Biochemist: Which surface does this antibody Fv cover? Its target is a gamma-butyrobetaine hydroxylase-like N-terminal domain-containing protein from Roseobacteraceae.

Target sequence: MIDCLSATPDCRALIVEWKDGATSQLPAAMLRREARDAYSTRARIDHGEIKVADGLTITNLVQVGAAGVNVHFSDGHDRAVYPFVYLRELSDQYGNQLTTAAPQQRAG

Starting binder: VH: QVQLVQSGAEVKKPGASVKVSCKASGYTFTDYGIHWVRQAPGQGLEWMGNIYIGPGQINYAEKFKNRVTMTRDTSISTAYMELSRLRSDDTAVYYCARLDPRTGDSYWGQGTLVTVSS VL: DIVMTQSPLSLPVTPGEPASISCRSSQNLVGLVNDKLLEWYLQKPGQSPQLLIYKRSKRASGVPDRFSGSGSGTDFTLKISRVEAEDVGVYYCFQSSITSSTFGQGTKVEIK

Modelled complex:
């Protein structure tokens, strides 16, 4: 499903290289807001949203089983786990913006 | 065009500190990290650490983490590396570099010779 | 920190002949999440390092196709199919990750 997971040069986004040849770029801030771990779920219950620090970065990537990744963030949150199928969902929703929405050169 | 211009050569005594600057131009400074690499005379390249400029996140090589401080000033597009408690074996050329191993971007400063002698 | 070990450390060559440099990492560099990005650099005499190969096998812009990289797991190889006089210098393998990066010791290539 995935060939490689890495971070952008400024660590502000996750780069997903898919086996079908596509590449997605998922902002760290979006990943943090969309985290599904118990601590993030509790934060949404308690505060209605996940507050994301300005300039949030990815500080580590750790594989979880055969089909997931644990993403660590510069705010100290290290509990977020993303199944690869969930990364595909997020990619379909958010990761296409660089390839489809460029104002000058790309109509969509 | 991407350029990294470093401060000039320095001579220091053992026990002192040195701060090397690296001024970036030709790109958006905050979008990238800056790496620091040194090379003692006749020796190989040695990675010292990096700083992701926008967020200010820093990673130090274990060998240097107790003596090195990496900083930046985004208002003048400049990164800094400070090495303290200098020893004679810290004599080296110190490079800053903007490296992107995914895309193959590799831009190096001209190097700064730091000489540590009594 | 990952240790990168190069072999040989000195490589005298005759122009027109092939050359091969090995690099071994202390940890697996190939995987979905832990795909440490392996590079090869050349430092010509009196110059800053220049990138030859990134992502284990991709040539950097302007690098001649006589240079090729290969390998997986912990074992990586840089090959020069026909050495030219301008290829003299020290070759380094380099791995990078979000948290750390490491150079190999270097392999000095010189005309014999």
């Amino acid at each position: 499903m995935i060939d490689c997971l890495s971070a952008t040069p400024d660590c502000r986004a996750l780069i997903v290289e898919w086996k079908d040849g596509a590449t997605s770029q998922l902002p760290a801030a979006m990943l943090r807001r969309e985290a599904r771990d118990a601590y993030s779920t509790r934060a949404r219950i308690d505060h209605g949203e996940i507050k994301v620090a300005d300039g949030l970065t990815i500080t580590n990537l750790v594989q979880v089983g055969a089909a997931g990744v644990n993403v660590h963030f510069s705010d100290g949150h290290d509990r977020a786990v993303y199944p690869f199928v969930y990364l595909r969902e997020l990619s379909d929703q958010y990761g296409n913006q660089l390839t489809t929405a460029a104002p000058q050169q790309r109509a969509g | 065009q991407v350029q990294l211009v470093q401060s000039g050569a320095e001579v220091k005594k053992p026990g002192a500190s040195v701060k090397v600057s690296c001024k970036a131009s030709g790109y958006t400074f905050t979008d990238y990290g800056i790496h620091w690499v040194r090379q003692a005379p006749g020796q190989g390249l040695e990675w010292m650490g990096n700083i992701y400029i926008g967020p200010g996140q820093i990673n130090y090589a274990e060998k240097f983490k107790n003596r090195v401080t990496m900083t930046r000033d985004t208002s003048i597009s400049t990164a800094y590396m400070e090495l303290s408690r200098l020893r004679s074996d810290d004599t080296a050329v110190y490079y800053c570099a903007r490296l992107d191993p995914r895309t193959g971007d590799s831009y190096w400063g001209q190097g700064t010779l730091v000489t540590v002698s009594s | 920190d990952i240790v990168m070990t190069q072999s040989p450390l000195s490589l005298p060559v005759t122009p027109g002949e092939p050359a091969s440099i090995s690099c071994r990492s202390s940890q697996n560099l190939v995987g979905l999440v832990n795909d440490k990005l392996l590079e090869w650099y050349l430092q010509k005499p009196g110059q800053s390092p220049q990138l030859l190969i990134y992502k284990r096998s991709k040539r950097a812009s302007g690098v001649p196709d006589r240079f090729s990289g290969s390998g997986s797991g912990t074992d990586f190889t840089l090959k020069i199919s026909r050495v030219e006089a301008e290829d003299v210098g020290v070759y380094y393998c380099f791995q990078s990750s979000i948290t750390s990066s490491t150079f190999g010791q270097g392999t000095k290539v010189e005309i014999k």

Structural biologist: Mostly strands and loops, around target residues 3–17 and 57–63, with helical F84 nearby. HC and LC denote the binder's heavy and light chains, each numbered sequentially. All structures and effects here are computed, not measured. Each candidate is compared with the reference, the best design so far.

Biochemist: True or false: HC G54->P/LC I98->V weakens binding.

Structural biologist: True, the prediction is far weaker. HC G54 only grazes target R12, while LC I98 rests against target A7, T59 and L61. The candidate has no reliable binding pose. Proline restricts the backbone and valine shortens a hydrophobic contact, so either could be responsible.

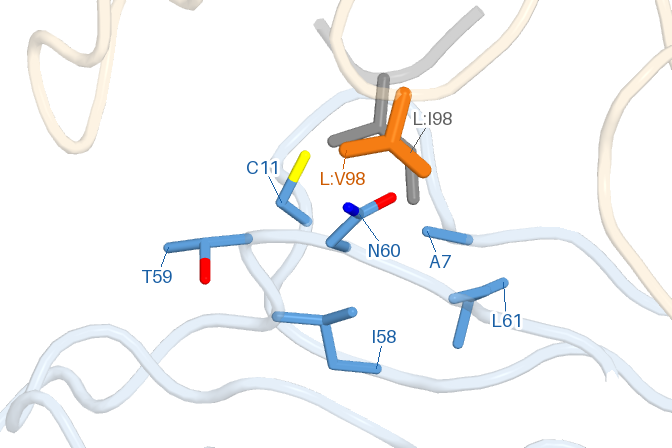
LC I98->V near target A7, T59 and L61, with the old side chain gray, the new orange and target residues blue. Only one of the repeated predictions is pictured each time, with dashes for its possible hydrogen bonds; the discussion ignores those that don't recur across predictions.

Biochemist: After the HC P55->R mutation, does binding go down?

Structural biologist: Yes, predicted binding drops sharply. The compact proline in CDR-H2 leans on target T57, and with arginine no dependable complex emerges. A long, charged side chain may not suit this spot.

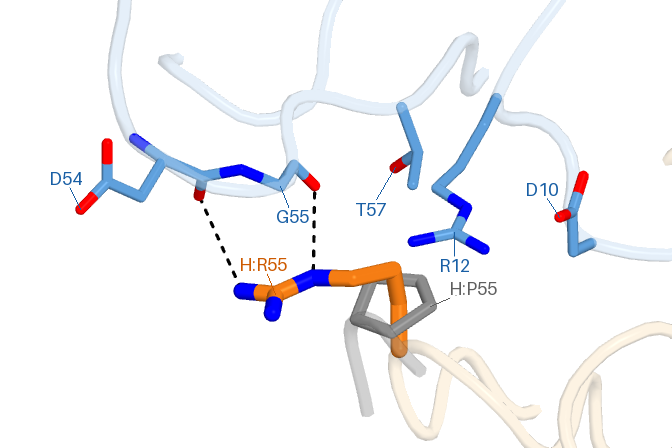
HC P55->R near target D10, R12 and T57.

Biochemist: Could HC Y32->F/HC Y52->D cost the binder some grip?

Structural biologist: Yes, the modelled grip loosens greatly. Both tyrosines touch target P9, and HC Y52 also covers target D10 and C11. The candidate cannot be placed with confidence. Replacing a ring with a negative charge beside target D10 looks costly, though the other mutation may contribute.

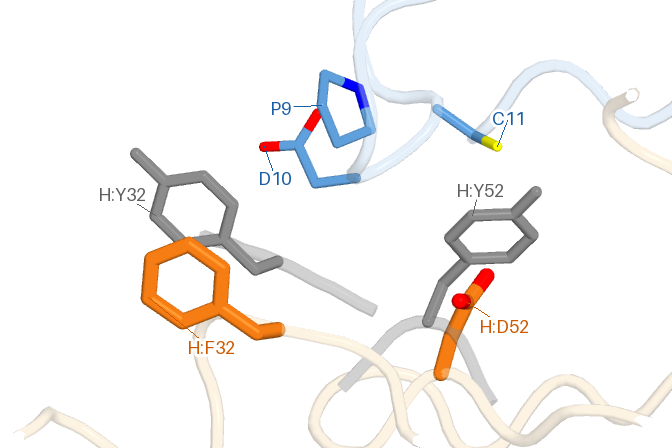
HC Y32->F/HC Y52->D near target P9, D10 and C11.

Biochemist: How does LC L32->N change affinity?

Structural biologist: It raises predicted affinity, and this becomes the reference. The CDR-L1 leucine touches target F84 and forms a backbone hydrogen bond with target L5. Asparagine instead lies against target A66 and hydrogen-bonds to its backbone. That polar contact apparently more than repays the losses.

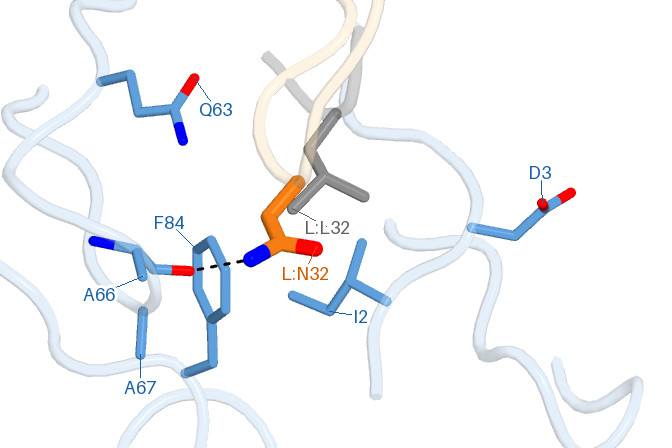
LC L32->N near target Q63, A66 and F84.

Biochemist: True or false: HC P55->N/LC I98->H makes a weaker binder.

Structural biologist: True, much weaker by prediction. In the reference, HC P55 meets target T57, and LC I98 spans target A7, T59, N60 and L61. No credible pose remains. Both nonpolar contacts receive polar replacements, so I cannot single out either.

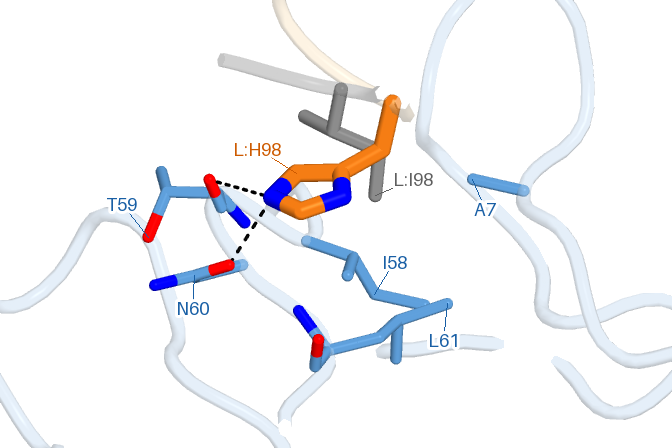
LC I98->H near target A7, T59, N60 and L61.

Biochemist: With HC R102->D/LC N34->T, does binding fall?

Structural biologist: Yes, computed binding falls steeply. HC R102 lies against target I15 and LC N34 against target C4, whereas the candidate's placement is uncertain. Aspartate shortens the CDR-H3 side chain and reverses its charge, a plausible cause that is not separated from the LC mutation.

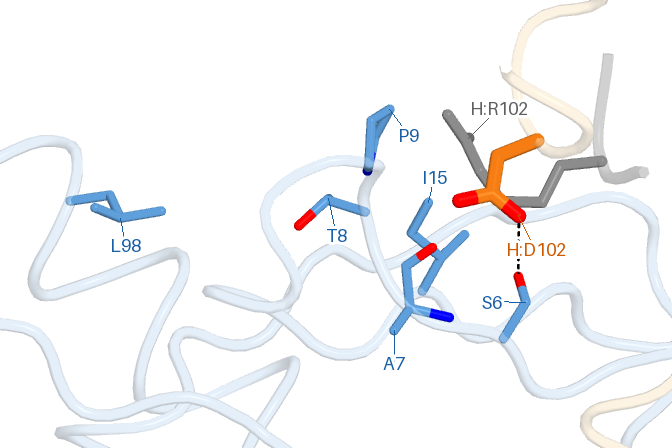
HC R102->D near target S6, P9 and I15.

Biochemist: Could HC D100->P loosen the grip?

Structural biologist: Yes, the predicted loss is large. The aspartate only brushes target P9, yet proline leaves no trustworthy pose. So faint a contact hardly explains that; proline may distort CDR-H3.

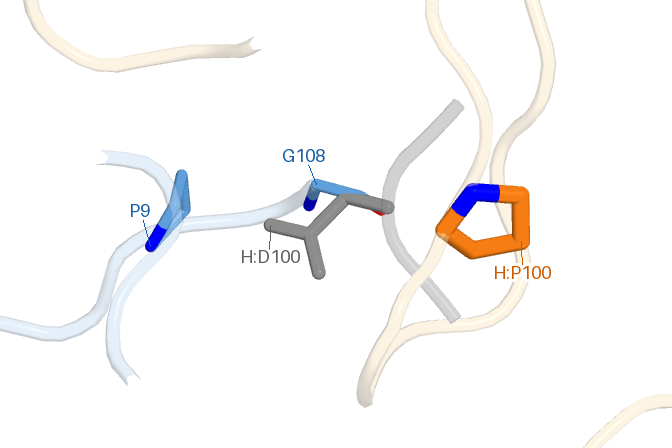
HC D100->P near target P9.

Biochemist: What does HC D100->E do to affinity?

Structural biologist: Predicted affinity rises, and the mutation joins the reference. Glutamate keeps the charge but adds a methylene, reaching firmly onto target P9. Elsewhere, HC R102 gains contact and a salt bridge with target E17, and LC N34 gains a backbone hydrogen bond with target L5. The extra reach may help the whole interface settle.

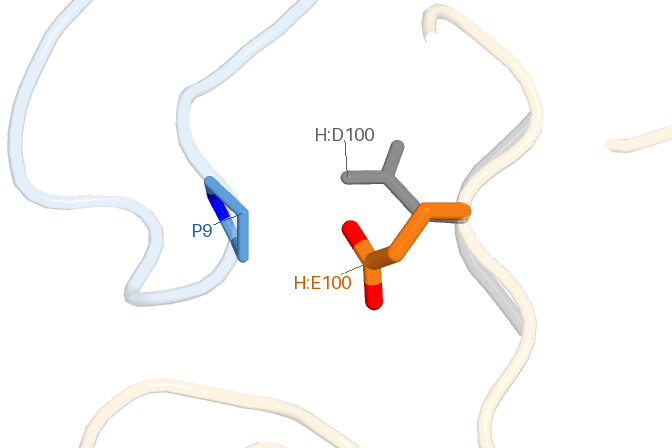
HC D100->E beside target P9.

Biochemist: True or false: HC P55->T/LC R56->G weakens the interaction.

Structural biologist: True, it is predicted to be far weaker. Threonine still touches target T57, and LC position 56 has no lasting target contact either way. LC I98 picks up target N60, but HC Q57 loses its hydrogen bonds to target T57 and the I58 backbone, and LC N34 loses its bond to target L5. Either mutation might shift the loops.

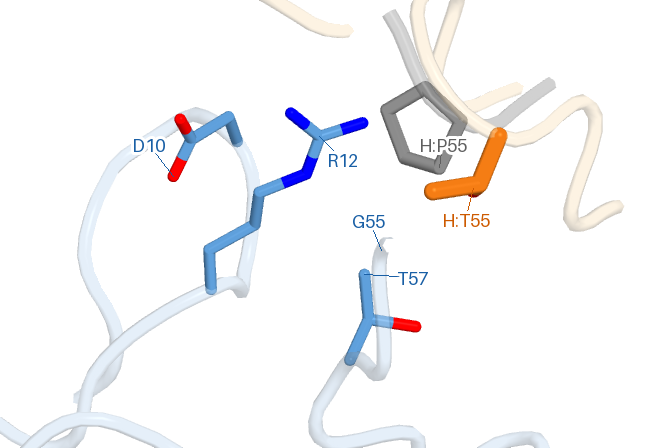
HC P55->T near target R12, G55 and T57.

Biochemist: After HC G56->N/LC V33->M, does binding go down?

Structural biologist: No, modelled binding goes up, and both mutations enter the reference. HC position 56 makes no persistent target contact before or after. Methionine keeps valine's contacts with target L5 and Q63 but drops F84, and LC N34 loses its backbone bond to target L5. These contacts don't explain the gain, and neither mutation can take sole credit.

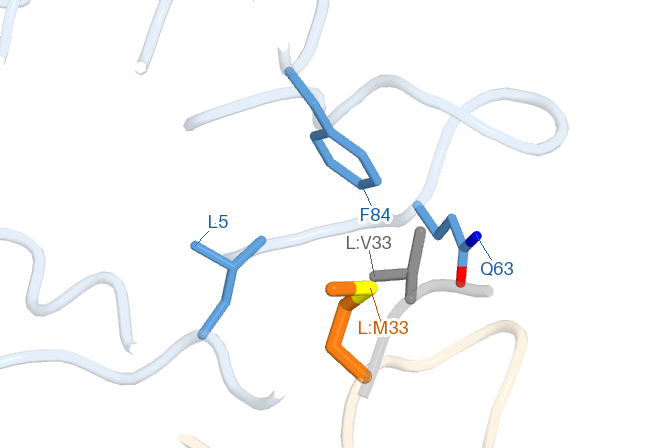
LC V33->M near target L5, Q63 and F84, with the old binder laid onto the new pose.

Biochemist: Could HC D31->E cost some grip?

Structural biologist: No, the predicted grip stays about level, so the reference stands. Both residues form a backbone hydrogen bond with target D10. Glutamate removes the close approach between negative charges, but that apparently matters little.

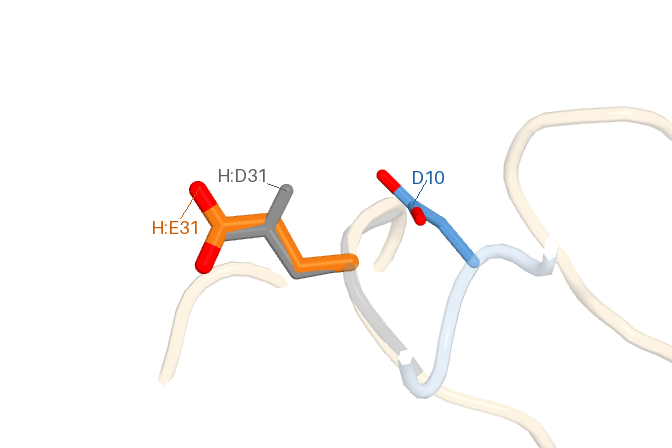
HC D31->E beside target D10.

Biochemist: How does HC P55->K affect affinity?

Structural biologist: It lowers predicted affinity greatly. Lysine keeps the contact with target T57 and adds target G55, so lost contact is no explanation. As with arginine, a long, positive side chain seems poorly tolerated.

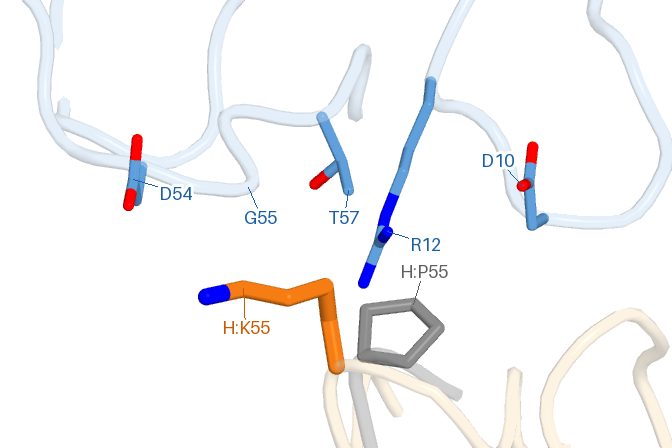
HC P55->K near target R12, G55 and T57.

Biochemist: True or false: LC I98->Q makes a weaker binder.

Structural biologist: True, plainly weaker in the prediction. Glutamine keeps target N60 and hydrogen-bonds to the target I58 backbone, but gives up target A7, T59 and L61. The new bond seems a poor exchange for isoleucine's broad nonpolar fit in CDR-L3.

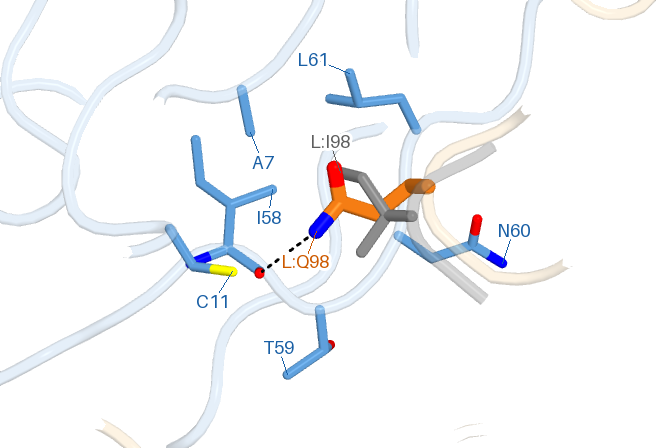
LC I98->Q near target A7, I58, N60 and L61.

Biochemist: Does binding decline after HC R102->M/LC K36->P?

Structural biologist: Yes, predicted binding declines sharply. HC R102 lies against target I15 and E17, while LC K36 touches target C4 and forms a salt bridge with target D3. The candidate has no convincing pose. It removes positive charges facing acidic residues, and proline may also bend CDR-L1; these effects cannot be separated.

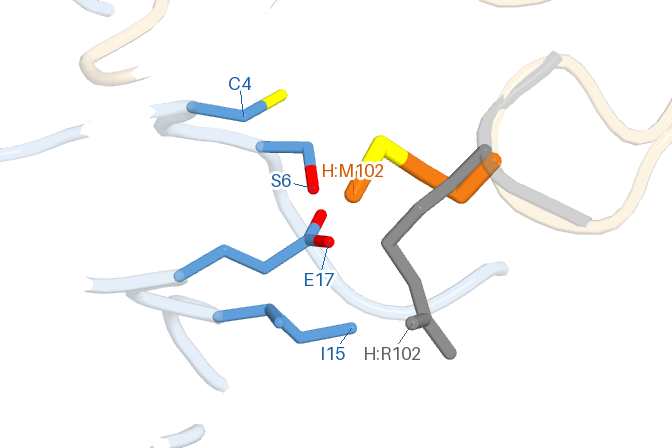
HC R102->M near target I15 and E17, with the variant laid onto the earlier design's pose.

Biochemist: Could LC M33->L weaken the grip?

Structural biologist: No, the computed grip barely changes, and methionine stays. Leucine keeps target L5 and Q63, adds target L61, V62, V69 and F84, and forms a backbone hydrogen bond with target L5. Both side chains seem to suit this largely hydrophobic patch, and wider contact brings no clear benefit.

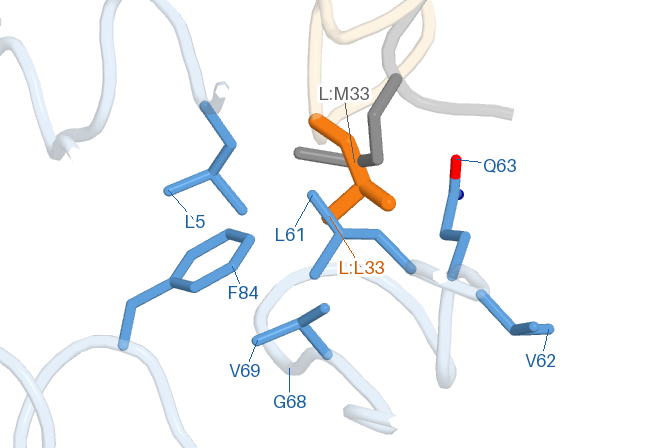
LC M33->L near target L5, L61, Q63, V69 and F84.

Biochemist: How does HC Y52->F change affinity?

Structural biologist: Predicted affinity is essentially unchanged, so the reference keeps tyrosine. Either ring sits against target C11, suggesting the hydroxyl contributes little.

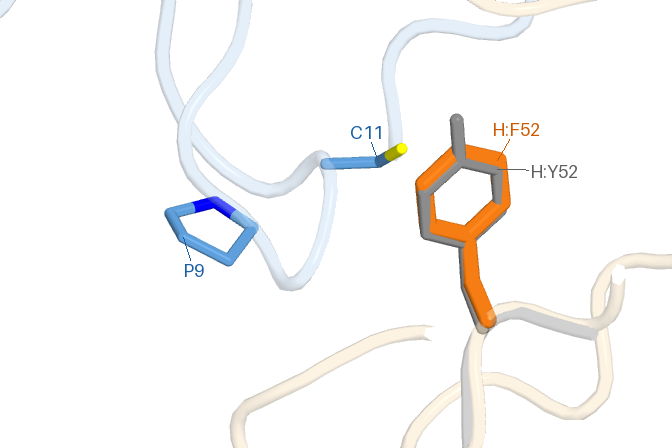
HC Y52->F near target P9 and C11.

Biochemist: True or false: HC D31->T/HC G54->A weakens binding.

Structural biologist: True, predicted binding is weaker. Threonine keeps the backbone bond to target D10 and removes the charge repulsion. Alanine's backbone hydrogen-bonds to target R12, which glycine only skims. However, HC R102 loses contact with target E17. The local changes look favorable and don't explain the decline, though CDR-H2 may prefer glycine's flexibility.

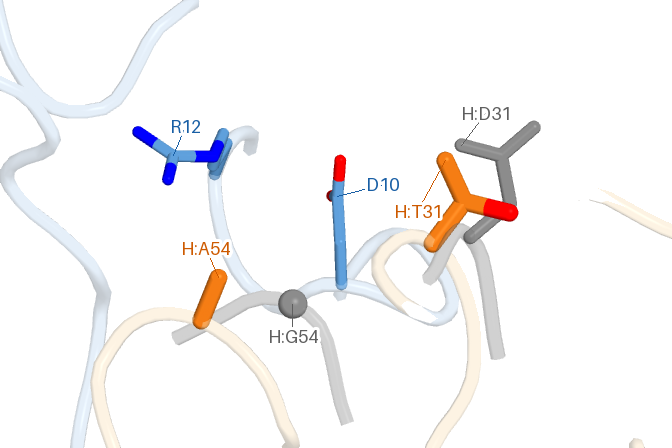
HC D31->T/HC G54->A near target D10 and R12.

Biochemist: After HC P55->A, does binding go down?

Structural biologist: No, it stays about level in the prediction, and proline is retained. Alanine only grazes target T57, and HC R102 again loses target E17, so that loss alone need not be costly. Compactness may matter more at HC position 55 than the proline ring itself.

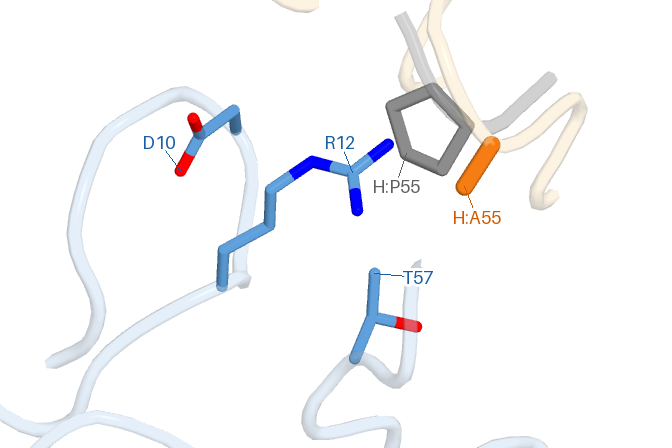
HC P55->A near target D10, R12 and T57.

Biochemist: Which design is best overall?

Structural biologist: The one carrying HC G56->N/HC D100->E/LC L32->N/LC V33->M. It is predicted to bind far better than the starting design, with a confidently modelled interface.

Final binder: VH: QVQLVQSGAEVKKPGASVKVSCKASGYTFTDYGIHWVRQAPGQGLEWMGNIYIGPNQINYAEKFKNRVTMTRDTSISTAYMELSRLRSDDTAVYYCARLEPRTGDSYWGQGTLVTVSS VL: DIVMTQSPLSLPVTPGEPASISCRSSQNLVGNMNDKLLEWYLQKPGQSPQLLIYKRSKRASGVPDRFSGSGSGTDFTLKISRVEAEDVGVYYCFQSSITSSTFGQGTKVEIK

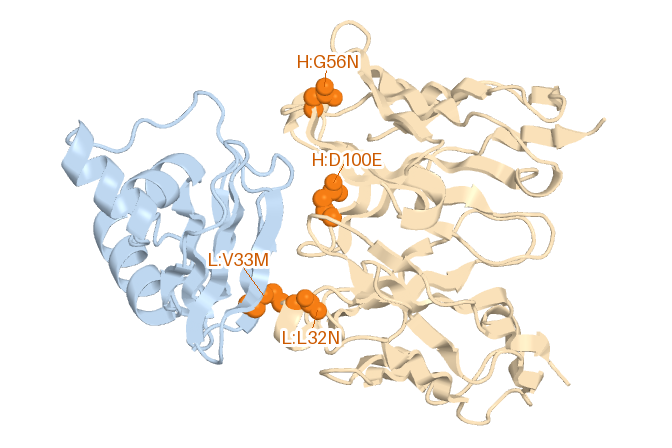
The whole final complex, with the target pale blue, the binder pale orange and side chains that differ from the start as orange spheres.

Biochemist: What does this target want from a binder?

Structural biologist: The predictions favor nonpolar contact along its strands: isoleucine at LC 98 against target A7 and T59 through L61, and methionine or leucine at LC 33 against target L5 and Q63. They prefer asparagine to leucine at LC 32, although its bond to target A66 is not evident in the final complex.

Around target P9 and C11, they favor glutamate at HC 100 and retain aromatic rings at HC 32 and 52. Target T57 suits compact proline or alanine at HC 55, with HC Q57 hydrogen-bonding alongside. Positive residues face the acidic sites: LC K36 at target D3, and LC K55 and HC R102 at target E17, though none is tested alone.

They disfavor long, positive side chains at HC 55, proline at HC 100, and trading the hydrophobic fit at LC 98 for a hydrogen bond.